The target was a protein containing a DUF3253 domain, and the binder was a nanobody, a single antibody domain. The site lay mainly on the target's helices and took in its amino terminus, combining nonpolar side chains with polar groups and exposed backbone.

Target sequence: MIRHLLAQRRPEQSICPSEVARALSDDAAVWRSLMPQVRTVAAAAAGRGLVRITQQGRTVDPATARGPIRLMRGPHFD

Starting nanobody: QVQLVETGGGLVQPGGSLRLSCTASGFTGIILEMTWYRQAPGKQRELVAVIDLFGRTINYTDSVRGRFTISRDNTKNMVYLQMNSLKPEDTAVYYCNVDYSSSWGQGTQVTVSS

Modelled complex:
């Protein structure tokens, strides 16, 4: 899902983790419950270089980042 | 640790069919998506098909669209790939993966040759 959504965006654009969860379910109780696993999957994708996890346009370590994050295409996206 | 076991490969003539299976174990939490990849000799591993948590197909690579069907069984954490109308270009080792795991199985060889 993360790769699919980013492929629909321009290379410089980002998405938030809630966009991924909402793409899986339009039921707010369901997609909110998926948010912890979405964050875990995003960190795994970042570890493979498929995505970059950013805050205010800067790449951050998902293990130490505080506050809202964005997901962008990573160096091995393609 | 995530463990992935692929089965169902074999030798088949062009136009034939195979059904691949993959069992995922050692995973914590729910698996949001399951993916089939393949790697032909001398090539990079490529995405084949993706299925989401709710059994909806997210994508197929263009070369398999209409011929391959991905499905999953959430009660067993299994993913399947039904491959119909097989072509020599489908010859590869097929791998499954879950939620971008860094762990990979041994894969299962699919050979399509006349």
């Amino acid at each position: 899902m993360i790769r699919h959504l980013l492929a629909q965006r321009r290379p410089e654009q980002s998405i938030c983790p809630s966009e991924v969860a909402r793409a899986l379910s339009d039921d707010a109780a369901v997609w909110r419950s998926l948010m912890p696993q979405v964050r875990t999957v995003a960190a795994a994708a970042a570890g493979r270089g498929l995505v970059r996890i950013t805050q205010q346009g800067r790449t951050v370590d998902p293990a130490t980042a505080r506050g809202p994050i964005r997901l962008m295409r990573g160096p091995h996206f393609d | 640790q995530v463990q992935l076991v692929e089965t169902g490969g074999g030798l088949v003539q062009p136009g034939g069919s195979l059904r691949l299976s993959c069992t995922a174990s050692g995973f914590t939490g729910i698996i949001l998506e399951m993916t089939w990849y393949r790697q032909a000799p001398g090539k990079q591993r490529e995405l084949v098909a993706v299925i989401d948590l709710f059994g909806r197909t997210i994508n197929y690579t263009d070369s398999v669209r209409g011929r391959f069907t991905i499905s999953r069984d959430n009660t067993k954490n299994m993913v399947y790939l039904q491959m119909n109308s097989l072509k020599p270009e489908d010859t590869a080792v097929y791998y499954c993966n879950v939620d971008y795991s860094s762990s990979w199985g041994q894969g299962t060889q699919v050979t399509v040759s006349s």

Residues were numbered sequentially along each chain, not by an antibody convention. All structures, and all judgments of whether a change strengthened, weakened or preserved binding, were computed rather than measured.

In the starting model, the binder's CDR1 loop placed Leu32 against the target's Leu24, Gln37, Val38 and Val41. CDR2 lay across the target's Met1, His4, Ala23, Leu24 and Leu34, while CDR3 reached from Gln37 and Val41 to Ala44, Ala45, Leu50 and the backbone of Arg3. Each variant was built on the best design so far, called the reference, and compared with it.

Thr35Asp, in CDR1, was predicted to make the nanobody a more potent binder. The threonine had made no steady contact, and the aspartate only grazed the target's Arg3. Around it, however, the binder's Tyr37 gained a hydrogen bond to Arg3, and its Leu47 and Tyr100 packed against the same arginine. A negative charge nearby may have helped to settle this positive side chain against the binder. The variant became the reference.

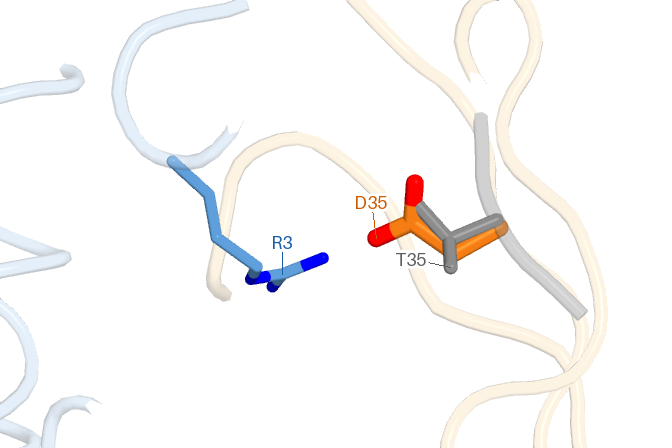
Thr35Asp beside the target's Arg3, with the old side chain in gray, the new one in orange and target residues in blue. Dashes in these pictures mark polar contacts in a single prediction; the text counts only contacts that most of the models share.

With this new baseline, Tyr100Pro in CDR3 sharply lowered predicted affinity. The tyrosine had packed against the target's Ile2, Arg3, Val41, Ala44, Ala45 and Leu50 and hydrogen-bonded to the backbone of Arg3. With proline, the binder could not be placed reliably on the target. Proline lacks the reach and hydroxyl of tyrosine and also restricts the backbone, so both lost contacts and a distorted loop could have contributed. Tyr100 was retained.

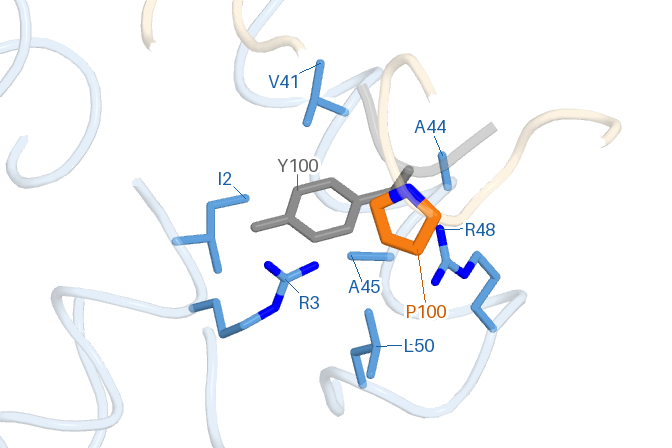
Tyr100Pro, laid onto the earlier pose, with the target's Ile2, Arg3, Val41, Ala44, Ala45, Arg48 and Leu50.

Next door, Asp99Leu made computed binding deteriorate greatly. The aspartate had hydrogen-bonded to the target's Gln37 while resting against Val41, and the variant gave no trustworthy model of the complex. Leucine might seem a natural partner for valine, but it could not replace the carboxylate's hydrogen bonding, which may have supported the loop as well as the interface. The aspartate stayed.

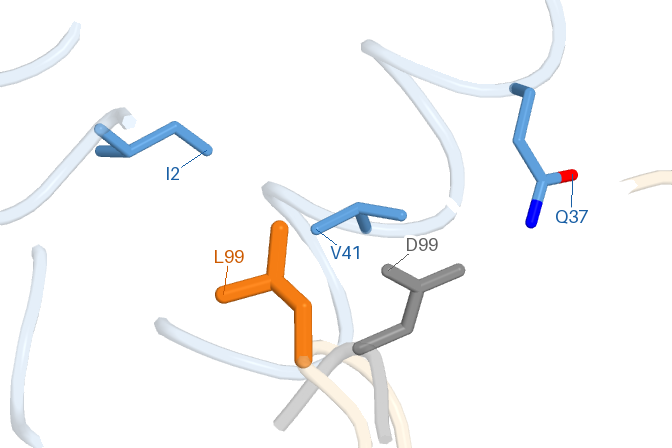
Asp99Leu, laid onto the earlier pose, with the target's Ile2, Gln37 and Val41.

Set against the reference, Leu32Thr in CDR1 was predicted to bind less well. Of the leucine's partners on the target, threonine kept Gln37 but lost Leu24, Val38 and Val41, and the binder's Asp52 also came away from Leu24. The shorter, more polar side chain apparently left this largely hydrophobic patch underfilled, and the change was discarded.

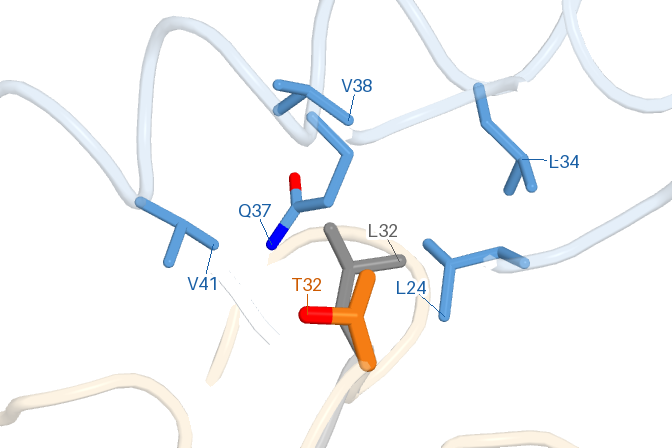
Leu32Thr with the target's Leu24, Leu34, Gln37, Val38 and Val41.

As for Asp52Leu in CDR2, the binder was expected to bind about as well as before. Leucine kept the aspartate's packing on the target's Leu24 and added Met1, and the binder's Tyr100 gained a hydrogen bond to the Met1 backbone. The binder's Phe54 moved from Leu24 to Ser25 and Val30, but its Arg56 lost a hydrogen bond to the Leu24 backbone and its Ile58 left Met1. Gains and losses seemed to cancel, so Asp52 remained.

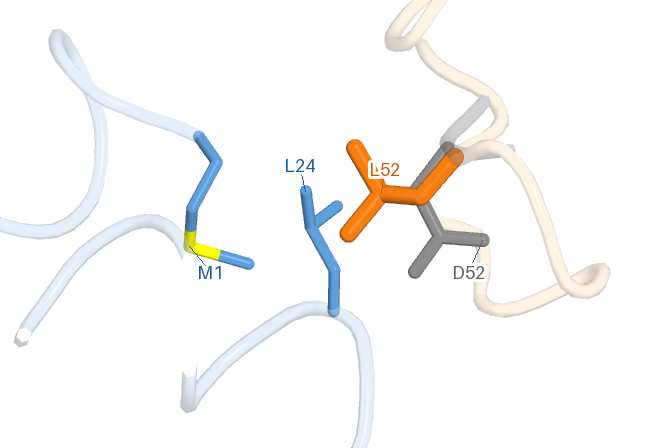
Asp52Leu with the target's Met1 and Leu24.

Asn97Ile, in CDR3, rendered the binder less potent in the prediction. Both side chains only brushed the target's Arg48, so the contacts did not explain the loss. A polar amide may simply have been a better neighbor for arginine than a branched hydrocarbon. The asparagine was kept.

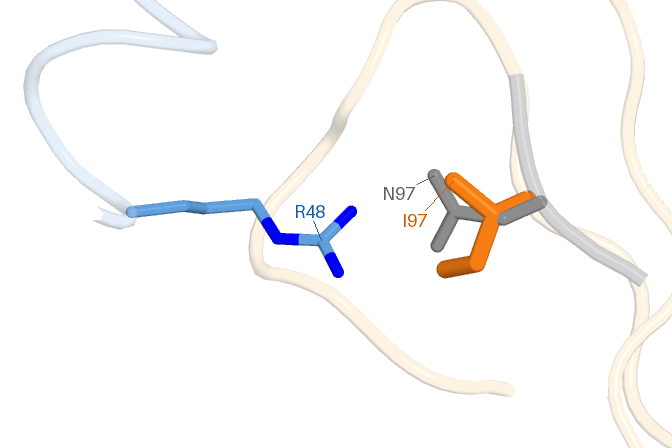
Asn97Ile with the target's Arg48.

Relative to the reference, Leu32Val lowered modelled affinity. Valine still reached the target's Leu24, Gln37 and Val41, but not Val38. Elsewhere the binder's Phe54 gained contact with Leu34 and its Ile58 lost Met1. Since valine is nonpolar and still fell short, as threonine had, the position appeared to need leucine's length as well as its hydrophobicity. Leu32 stayed.

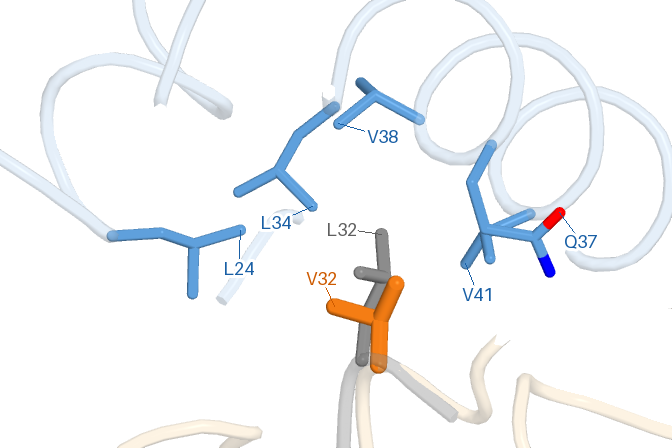
Leu32Val with the target's Leu24, Leu34, Gln37, Val38 and Val41.

With Thr57Asn in CDR2, predicted binding improved. Threonine had made no lasting contact, whereas asparagine packed against the target's Met1 and hydrogen-bonded to the backbone of Ala23. The surrounding contacts shifted too: the binder's Phe54 exchanged Leu24 for Ser25 and Val30, its Arg56 gave up a hydrogen bond to the Leu24 backbone and formed a salt bridge with Asp26, and its Ile58 left Met1. The gain probably reflected both the amide's own contacts and this reseating of the loop. The variant became the reference, carrying Asp35 and Asn57.

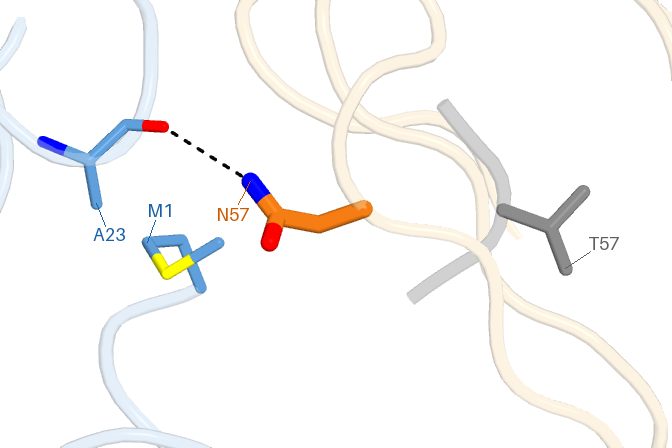
Thr57Asn with the target's Met1 and Ala23, the earlier binder laid onto the new pose.

Ser101Ala, in CDR3, was computed to be equivalent to the new reference. Serine had formed a backbone hydrogen bond with the target's Arg48. Alanine made only marginal contact, but the binder's Asn97 picked up a hydrogen bond to that arginine, perhaps in compensation. The change was not carried forward.

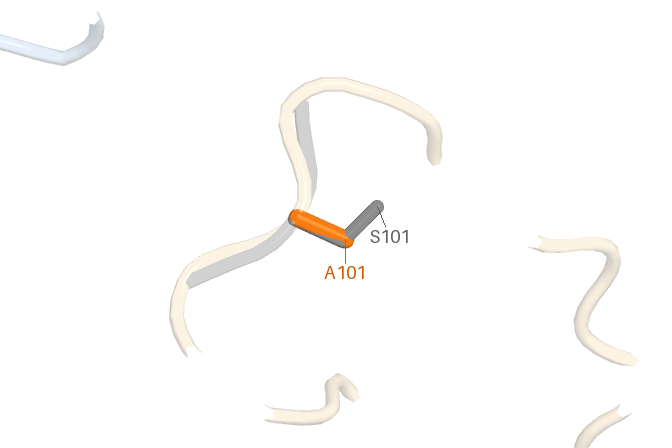
Ser101Ala, with no target residue close enough to be drawn.

As for Asn57Ile, the nanobody ended up with weaker predicted binding. Isoleucine kept neither the packing on the target's Met1 nor the hydrogen bond to Ala23. The loop partly reverted: the binder's Phe54 left Val30 for Leu24, and its Arg56 traded the Asp26 salt bridge for hydrogen bonds to the Ala23 and Leu24 backbone. Threonine and isoleucine both branch close to the main chain and neither engaged the target, suggesting that asparagine's shape and amide suited this spot better. Asn57 was retained.

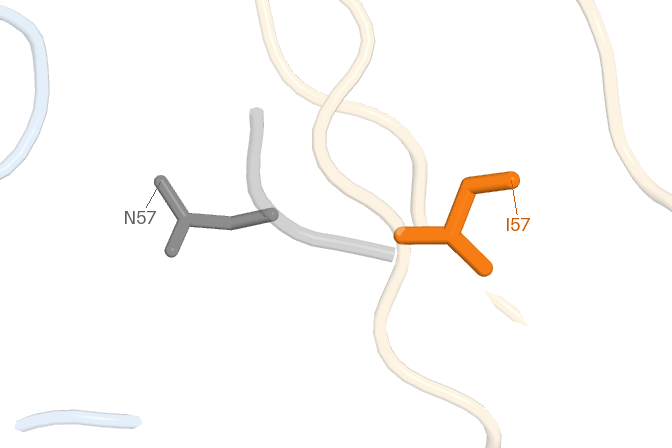
Asn57Ile, the earlier binder laid onto the new pose, with no target residue close enough to be drawn.

Phe54Tyr, also in CDR2, was predicted to leave the binder equally potent. The ring still packed on the target's Val30, although contact with Ser25 lapsed. The added hydroxyl found no partner on the target and seemed to be merely tolerated, so phenylalanine remained.

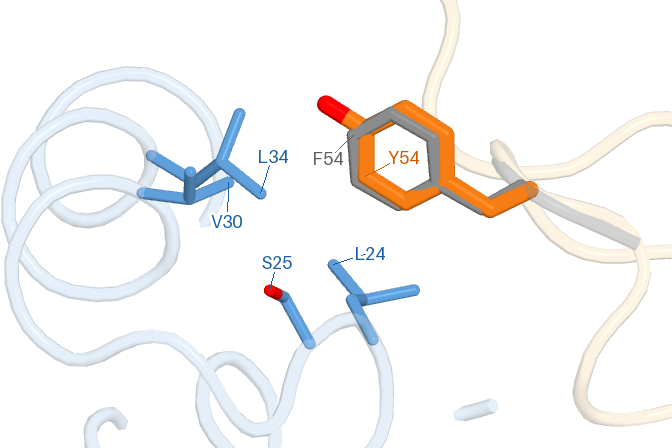
Phe54Tyr with the target's Leu24, Ser25, Val30 and Leu34.

Made together in CDR2, Leu53Phe and Arg56Gly brought predicted affinity far below the baseline. Leucine had packed on the target's Leu34, and arginine had lain against Leu24 and Ser25 while pairing with Asp26. Neither replacement held a steady contact. The binder's Tyr100 also lost Ile2, while its Phe54 gained Leu24 and its Asn97 bonded to Arg48. An ill-fitting ring, a loop loosened by glycine, or both could have been responsible, and the pair was dropped.

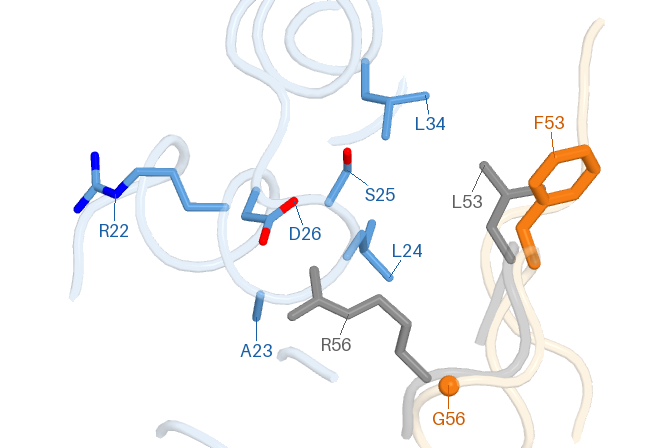
Leu53Phe and Arg56Gly with the target's Arg22, Ala23, Leu24, Ser25, Asp26 and Leu34.

Under Ile30Val in CDR1, computed binding held steady. Both residues hydrogen-bonded to the target's Gln37 through the backbone, an interaction unlikely to depend on one methyl group in the side chain. The reference kept its isoleucine.

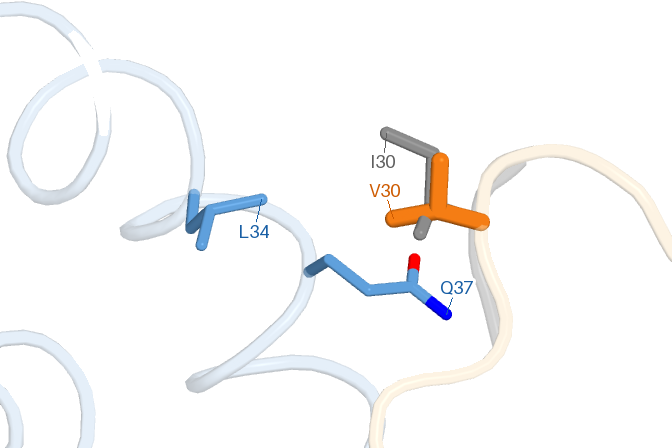
Ile30Val with the target's Leu34 and Gln37.

Ser101Thr was likewise modelled as a match for the reference. As with alanine, the backbone hydrogen bond to the target's Arg48 faded to a glancing contact. This time both Tyr37 and Asn97 of the binder bonded to the arginine, while its Tyr100 lost Ile2. Arg48 appeared able to accept alternative polar partners at little cost, and Ser101 stayed.

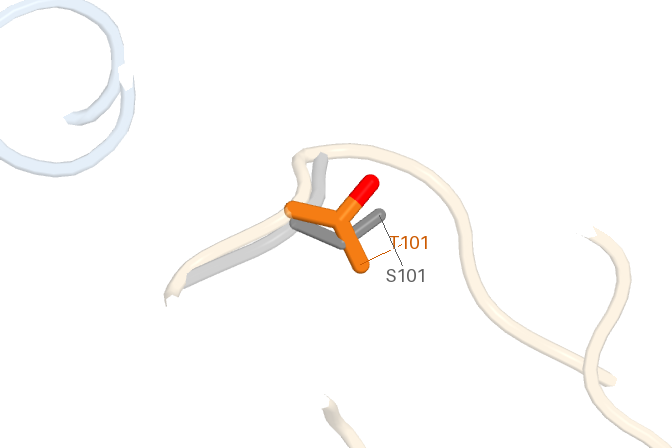
Ser101Thr, with no target residue close enough to be drawn.

As for Leu32Tyr, the binder was predicted to bind far worse. Tyrosine kept all of leucine's partners on the target and added both packing and a hydrogen bond to the backbone at Leu34. The binder's Tyr37 also gained Arg48, and its Asp52 gained Met1. In CDR3, however, Tyr100 lost its hydrogen bond to the Arg3 backbone and Ser101 lost its bond to Arg48. The bulky ring may have propped the binder out of its best fit, a reminder that added local contacts need not improve the whole interface. Leucine was again retained.

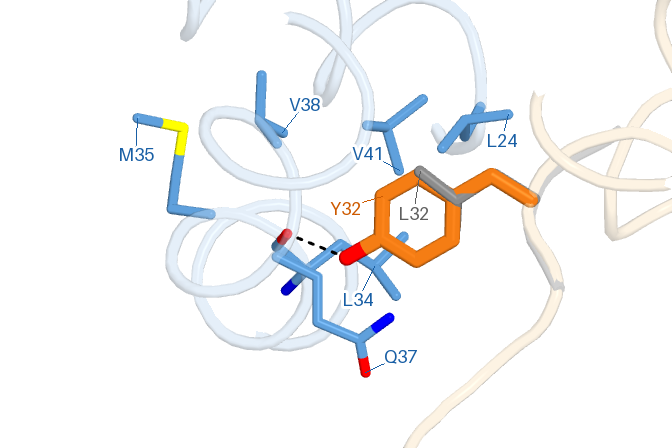
Leu32Tyr with the target's Leu24, Leu34, Met35, Gln37, Val38 and Val41.

Phe27Leu in CDR1, combined with Arg56Ser in CDR2, was predicted to make the binder more potent. Neither residue at position 27 touched the target consistently. Serine kept the arginine's packing on the target's Leu24 but gave up Ser25 and the Asp26 salt bridge, and the binder's Asn57 lost its bond to Ala23. In return, the binder's Asp52 packed on Met1 and hydrogen-bonded to its backbone, and its Tyr37 bonded to Arg48. Neither change could be credited alone, but the salt bridge was evidently dispensable in this setting. Both were carried forward.

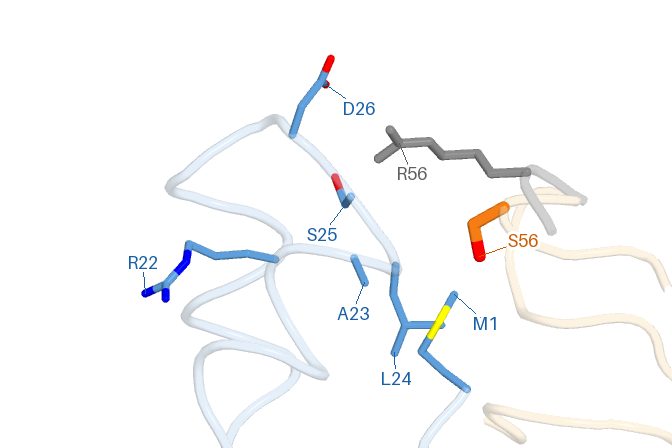
Arg56Ser with the target's Met1, Arg22, Ala23, Leu24, Ser25 and Asp26.

This variant was the best design overall. It differed from the start by Phe27Leu, Thr35Asp, Arg56Ser and Thr57Asn, had a confidently modelled interface, and was predicted to bind far better.

Final nanobody: QVQLVETGGGLVQPGGSLRLSCTASGLTGIILEMDWYRQAPGKQRELVAVIDLFGSNINYTDSVRGRFTISRDNTKNMVYLQMNSLKPEDTAVYYCNVDYSSSWGQGTQVTVSS

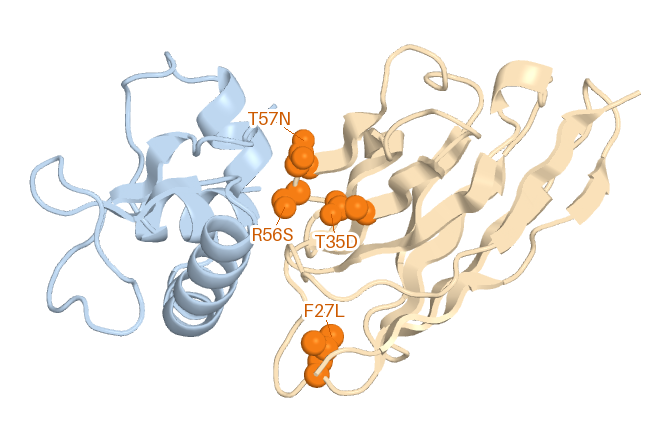
The final complex, with the target in pale blue, the binder in pale orange and the side chains that differ from the start as orange spheres.

For this target, the predictions favored an interface built on the binder's Leu32, Asp99 and Tyr100. Leucine fitted the patch around the target's Leu24, Val38 and Val41 better than smaller or larger residues. Tyrosine spanned Ile2, Arg3, Val41, Ala44, Ala45 and Leu50, and aspartate was preferred to leucine beside it, even though its hydrogen bond to Gln37 was absent from the final model. Near the target's Arg3 and Arg48, the predictions favored acidic or polar groups: Asp35 and Asn97, accompanied by the framework's Tyr37. In CDR2 they favored Asn57 against the target's Met1 and His4, with Ser56 supported only in combination with Leu27. Positions 30, 52, 54 and 101 tolerated the substitutions tried. The choices to avoid were threonine, valine or tyrosine at 32, proline at 100, branched hydrophobic side chains at 57, 97 and 99, and the pairing of Phe53 with Gly56.